An arginine sits in the middle of the binding site on the COR domain of cyclic GMP-binding protein C from Dictyostelium discoideum. Its strand offers backbone hydrogen bonds to an 80-residue minibinder, and a nearby target helix presents leucines and phenylalanines. All structures here are computer models, and the outcomes are predicted from them, not measured.

Target sequence: PSSFFTLEEALIEVKKKRIPPVMMWQEYINLANICNLKDSVQIQRATEFLHNIGSIVYFNDLNSSTVGKMVILDQQWIINCMSSLITSKLLINNCNGIVRQSDLELVWKAPTYPEHLHPALLSIMQAFEICRSLSPSDLVRPEEVNEKEVMGDRNLVPNLLSDNTNIVAQWDDFIDPDTILLNRQYHLPFLPEKFFGKLIIHLMNFTKVESCQKRAVIL

Starting binder: GDPPSLLYRKIKPLSSEDDKEYVAAKNKPGPDPKEVEKARAKRNKRLFKKRFAKIDKFLKKFRKKELGDDYKKVKITDTV

In silico complex, binder last:
């Protein structure tokens, strides 16, 4: 439909002038209305079309965010957002793959990544399966749980995990001599780069994970 | 080649019933190495079946999703 391409042209003009290149959902609907897309079904179909051809990025099912839906006008902008997070090892005083909310100010800087968008950007990163919000008890010994911490204060970013060789010794300060260690190794001639990071995130949703490194997990 | 991906599980020893055959074979006067190894292998197989049962189902589903038909090329090695 010609109204879809009229909307695309309007979005291109907004993109040229806007930093950050995003529109919140209500603003996007107002623009769609100007482009003769007034029915919610038509707007949804236009949005899906523009997303599928690469003109915009949107996340229809981002229900856990406190920020409303937003429409990303520049795909490279969100790719750079992701890249900044997964390569932030030297910027963050944390070699253990855990990124705190306060660390995000070092990784995502205004005007390109303003602080008010950081919660939505984290939700998008979680949707990309490159990070996971941690509860106060996640990856912490029971006696070391910080009672003042809330869900999401710490976030696991698997790409930032260390590749140390002795995960077992580092986690268990008091070794019970009767403890048996079951070891399962997965061998693939070439693993996709993101495979194990996604595995860790999904395992944490499935069962208790005691410790993890870039290529090793203790359950 | 990439290094293997490692999944560890720490467990307490199983009940005496689960270890009975291995302990009996190992503690005989003049133990037979073949009998001890056979009992050890049987015990190890039971441990993985018992402790990885739920995780095996999840992991197979995950591998199929992420690797497609290449999930069959994943070699799995279990040690105690």
């Amino acid at each position: 439909p010609s109204s879809f391409f009229t909307l695309e042209e309007a979005l291109i003009e907004v993109k040229k002038k806007r930093i950050p290149p995003v529109m919140m959902w209500q603003e996007y609907i107002n623009l769609a209305n100007i482009c003769n897309l007034k029915d919610s079904v038509q707007i949804q179909r236009a949005t899906e079309f523009l997303h599928n051809i690469g003109s915009i990025v949107y996340f229809n099912d981002l229900n856990s965010s406190t920020v409303g839906k937003m429409v990303i006008l520049d795909q490279q902008w969100i790719i750079n957002c992701m890249s900044s997070l997964i390569t932030s090892k030297l910027l963050i005083n944390n070699c253990n793959g855990i990124v705190r909310q306060s660390d995000l100010e070092l990784v995502w800087k205004a005007p390109t990544y303003p602080e008010h968008l950081h919660p939505a950007l984290l939700s998008i990163m979680q949707a990309f399966e490159i990070c996971r919000s941690l509860s106060p008890s996640d990856l912490v010994r029971p006696e070391e749980v910080n009672e003042k911490e809330v869900m999401g204060d710490r976030n696991l970013v698997p790409n930032l995990l260390s590749d140390n060789t002795n995960i077992v010794a580092q986690w268990d300060d008091f070794i019970d001599p009767d403890t048996i260690l079951l070891n399962r190794q997965y061998h693939l001639p070439f693993l996709p780069e993101k495979f194990f990071g996604k595995l860790i995130i999904h395992l944490m949703n499935f069962t208790k994970v005691e410790s993890c490194q870039k290529r090793a997990v203790i359950l | 080649g990439d290094p293997p991906s490692l999944l560890y599980r720490k467990i307490k020893p199983l009940s005496s019933e689960d270890d009975k055959e291995y302990v009996a074979a190992k503690n005989k006067p003049g133990p037979d190495p073949k009998e001890v190894e056979k009992a050890r292998a049987k015990r190890n197989k039971r441990l993985f079946k018992k402790r990885f049962a739920k995780i095996d189902k999840f992991l197979k589903k995950f591998r199929k999703k992420e690797l497609g038909d290449d999930y069959k090329k994943v070699k799995i090695t279990d040690t105690v």

The arginine is R184; residues numbered above 80 belong to the target, and all others named here to the binder. Two binder strands pair with the arginine's strand, D56 and D78 form salt bridges with it, and a binder helix supplies F48, F52, F58 and F62. Each mutant is made from and compared with the template, the best design so far.

L7->R replaces a first-strand leucine that pairs with the R184 backbone and touches Y186, V217 and L219. Predicted binding is about the same, and the template stays. R7 pairs with V217 and L219 instead, suggesting that this strand can settle in more than one way.

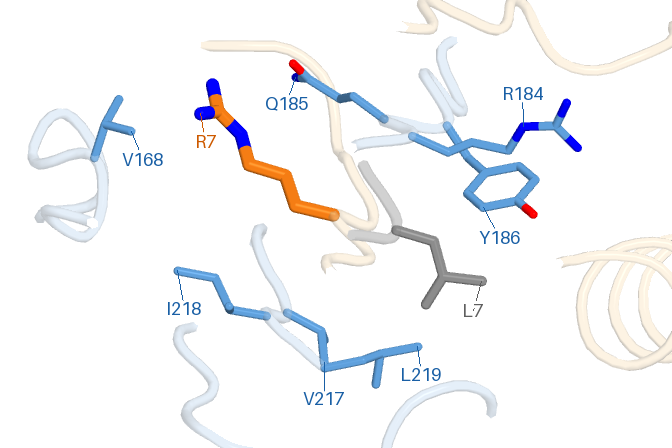
L7->R near target R184, Y186, V217 and L219, with the old side chain gray, the new one orange and target residues blue. Here and below, any dashes link polar atoms that lie close in one sampled model; some don't hold up in repeat predictions, and the text doesn't count them.

Y8->K + T79->S alters both strands: Y8 lies against I167, V168, L181, N183 and I218, while T79 hydrogen-bonds to N183. The predicted effect is neutral, so neither is kept. K8 reaches W171 and both positions retain their backbone bonds, which may matter more here than the side chains.

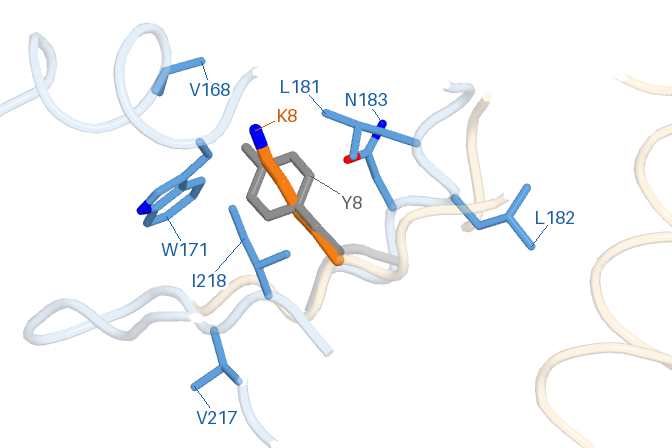
Y8->K among target V168, W171, L181, N183 and I218.

D2->P + T79->S combines the same serine with a change to a loop aspartate that only grazes P189, F190, L191 and R215. This mutant is a slightly better predicted binder and becomes the template. P2 rests on P189, and T77 gains a hydrogen bond to H187. Proline may steady the loop, though neither mutation is tested alone.

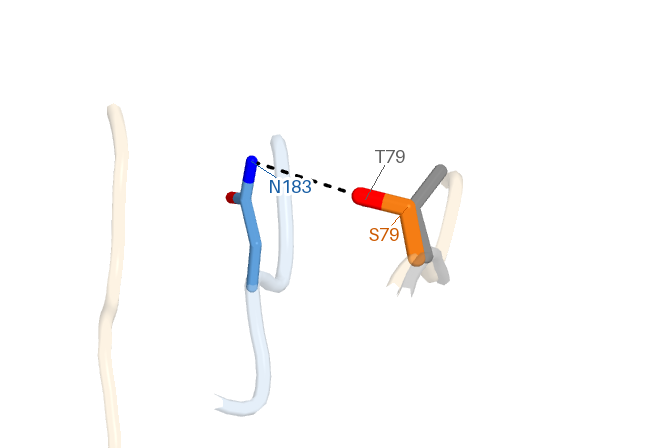
T79->S beside target N183.

K12->V removes a first-strand lysine that forms a salt bridge with D176. The mutant is expected to be a stronger binder and is carried forward. V12 touches L182 and takes over the backbone pairing with I180 from I11. The strand shifts register, so Y8 now pairs with R184, and R9 with V217 and L219. Valine's preference for strands plausibly supports this alignment.

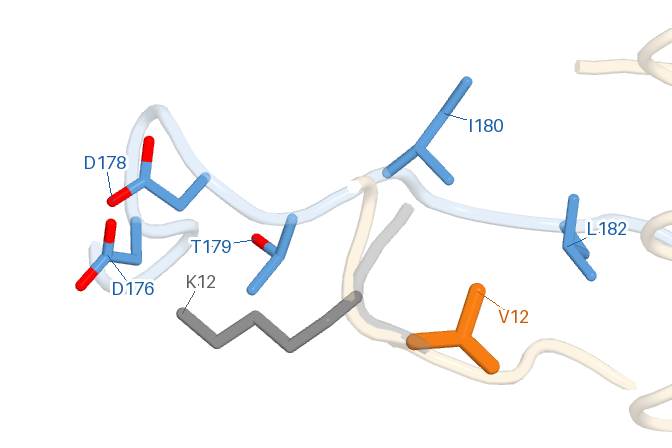
K12->V with target D176, I180 and L182.

F52->Q exchanges a helix phenylalanine lying across L182 and R184 for a polar amide. Predicted binding is far worse, and F52 stays. Q52 hardly reaches R184 and leaves L182, so the ring probably serves to cover the leucine and the arginine's aliphatic stem.

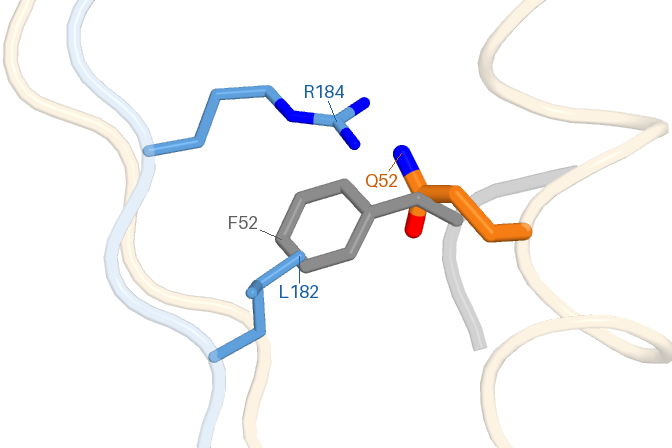
F52->Q next to target L182 and R184.

F48->M + I55->E changes two helix residues, F48 on L182, N183 and R184, and I55 on L219. The predicted effect is negative, and the pair is dropped. M48 finds no stable contact, while E55 meets F206. Losing the ring, placing a charge beside hydrophobic residues, or both could be responsible.

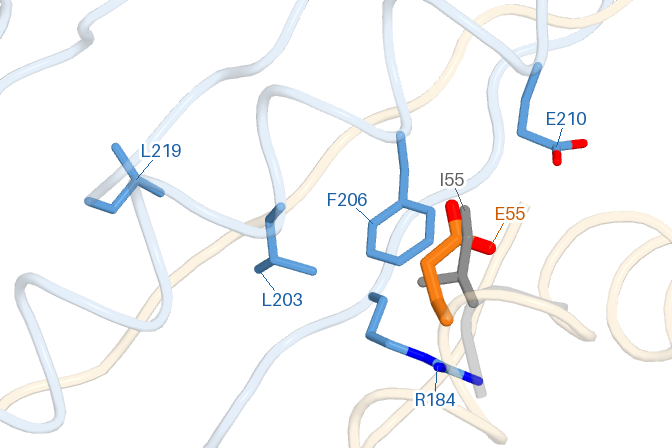
I55->E near target L203, F206 and L219.

S5->F + F62->E replaces a strand serine touching Q185 and H187 and a helix ring nestled among F195, K198, L199 and H202. The mutant is predicted to bind slightly worse and is set aside. F5 keeps the serine's neighbors but loses its hydrogen bond to Q185. E62 gives up F195 and K198 yet hydrogen-bonds to H202, which may soften the loss.

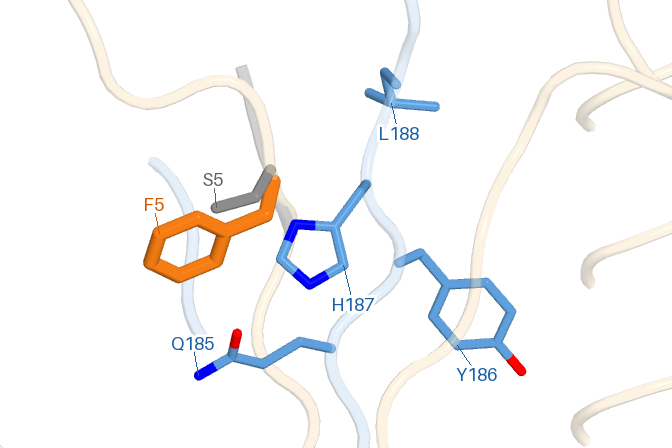
S5->F alongside target Q185 and H187.

L7->F + I11->K acts on the first strand, where L7 now touches A216 and I11 touches T179. Predicted binding is essentially unchanged, as is the template. F7 adds I167 and N183, and K11 adds L181, but R9 loses a salt bridge with D172. These changes may offset one another.

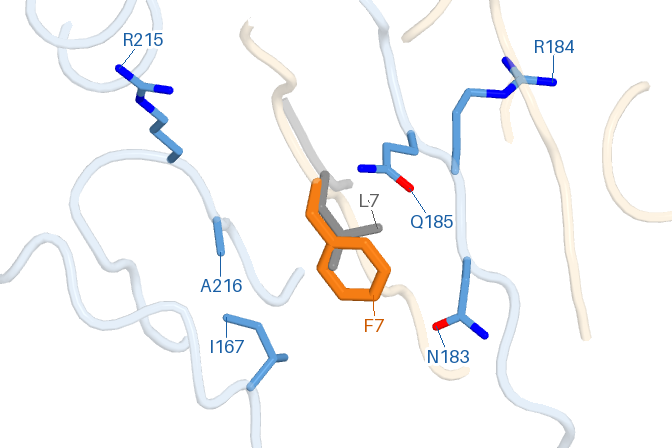
L7->F with target I167, N183 and A216.

V12->L enlarges the valine that pairs with I180 and leans on L182. The result is a poorer predicted binder, so valine remains. L12 keeps both interactions and adds packing against I180, so its contacts do not explain the decline. Leucine's weaker strand preference is one possibility.

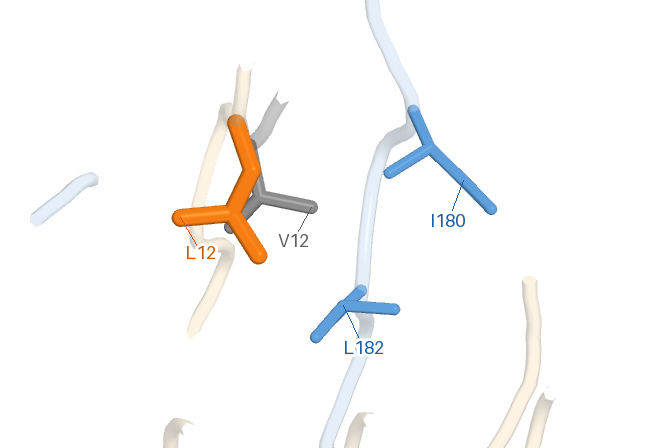
V12->L beside target I180 and L182.

R9->H + F48->Q removes the strand arginine that bonds to D172 and N183, along with the ring covering L182, N183 and R184. This mutant is expected to be a weaker binder and is not kept. H9 lacks the salt bridge and moves its backbone pairing to L182, while Q48 touches only L182. Either a slipped strand or thinner helix packing could account for it.

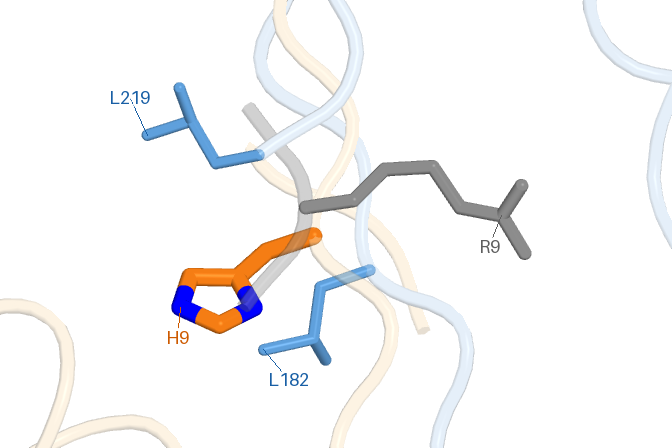
R9->H near target L182 and L219, with the old binder laid onto the new pose.

F62->I + T77->H changes the ring on F195, K198, L199 and H202, plus the second-strand threonine that hydrogen-bonds to H187. The predicted effect is negative, and the template stands. I62 reaches only F195 and L199, H77 loses H187, and the E66 salt bridge to K198 disappears. Reduced coverage of the target helix is a likely cause, though this pair alone cannot establish it.

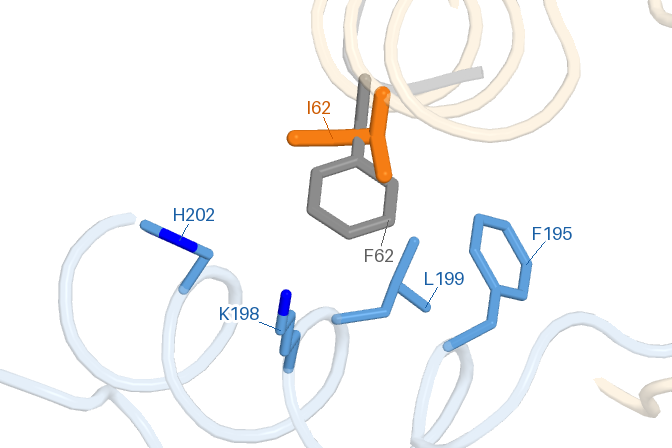
F62->I among target F195, K198, L199 and H202.

F52->E puts an acid in place of the ring over L182 and R184. It is predicted to bind worse and is discarded. E52 only brushes R184 and forms no salt bridge. Opposite charges might explain why the penalty is smaller than with glutamine, but both mutants point to a need for nonpolar cover.

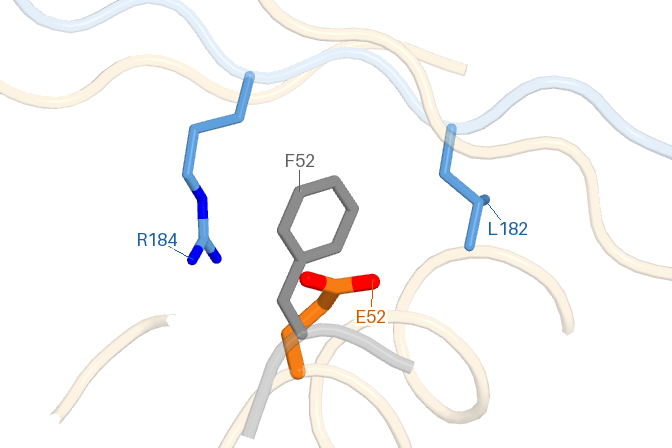
F52->E facing target L182 and R184.

P13->R + F58->V replaces a strand proline in faint contact with D178 and T179 and a helix ring against H202, L203 and F206. The mutant is a poorer predicted binder and goes no further. R13 gains a salt bridge with D176, but V58 retains only F206. The lost packing may outweigh the new charge pair.

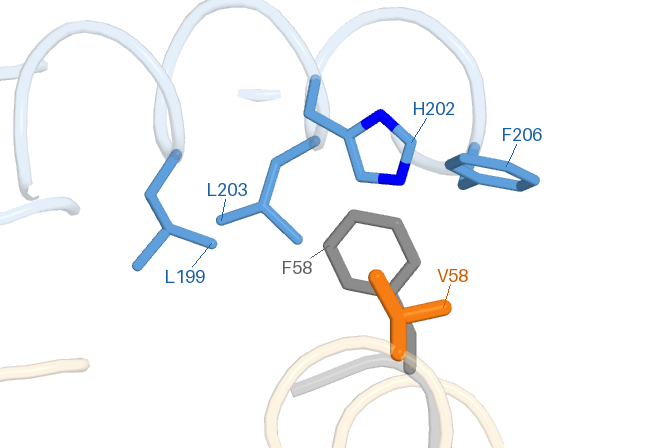
F58->V with target H202, L203 and F206.

T77->H alone replaces the threonine that bonds to H187 and pairs with Q185. The predicted effect is negligible, and T77 stays. H77 preserves only the backbone pairing, so the H187 contact seems dispensable. This points to F62->I as the main liability in the earlier pair.

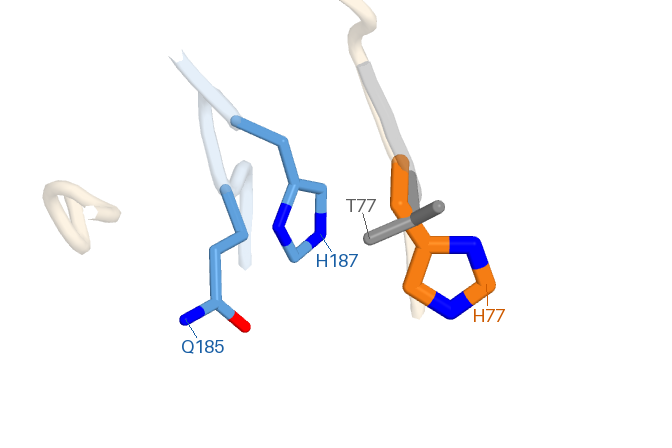
T77->H near target Q185 and H187.

L7->R + Y8->K changes neighboring strand residues, L7 on A216 and Y8 on Y186, L199 and V217. The mutant is predicted to bind better and becomes the template. R7 lies against W171 and pairs with V217 and L219, K8 keeps the R184 pairing and touches L219, and S5 gains backbone bonds to R215 and V217. The realigned strand and a favorable arginine–tryptophan contact may both help. Each mutation appeared earlier in a neutral mutant, so the gain probably depends on their combination or on the intervening changes.

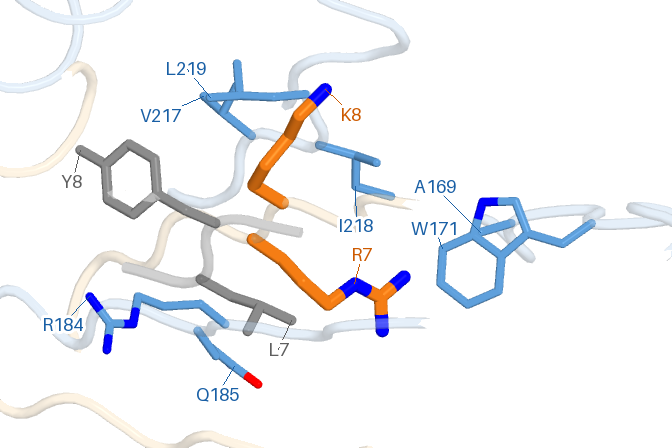
L7->R + Y8->K with target W171, R184, V217 and L219.

This is the best design overall. It carries D2->P + L7->R + Y8->K + K12->V + T79->S and is expected to be a far stronger binder than the start.

Final binder: GPPPSLRKRKIVPLSSEDDKEYVAAKNKPGPDPKEVEKARAKRNKRLFKKRFAKIDKFLKKFRKKELGDDYKKVKITDSV

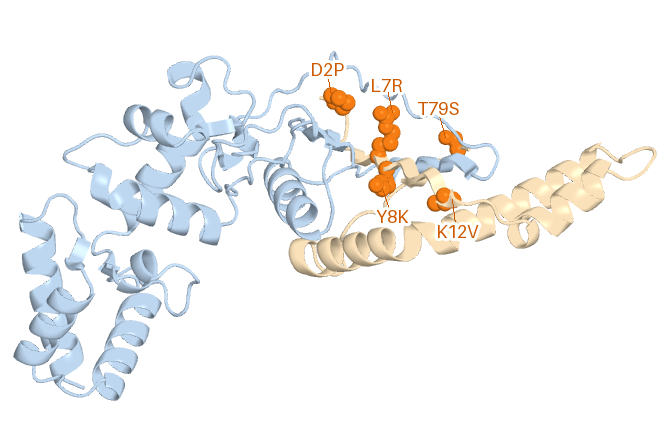
The whole final complex, with the target pale blue, the binder pale orange and side chains that differ from the start as orange spheres.

The predictions favor a binder that pairs its backbone along target I180 to L188 and R215 to L219, then covers the adjoining side chains with an aromatic helix face. Phenylalanine at 52, over L182 and R184, has the clearest support. Double mutants also favor keeping F48 beside it, and F58 and F62 against the target helix. D56 and D78 form salt bridges with R184 in the best design, though their contribution is untested.

On the first strand, the models prefer valine at 12 to lysine or leucine and, with that valine present, arginine at 7 together with lysine at 8. Positions 77 and 79 tolerate the polar replacements tried, which preserve backbone pairing. The main thing to avoid is trading the helix phenylalanines for smaller or polar side chains, since every mutant that does so is predicted to bind worse, even when it gains a hydrogen bond or salt bridge.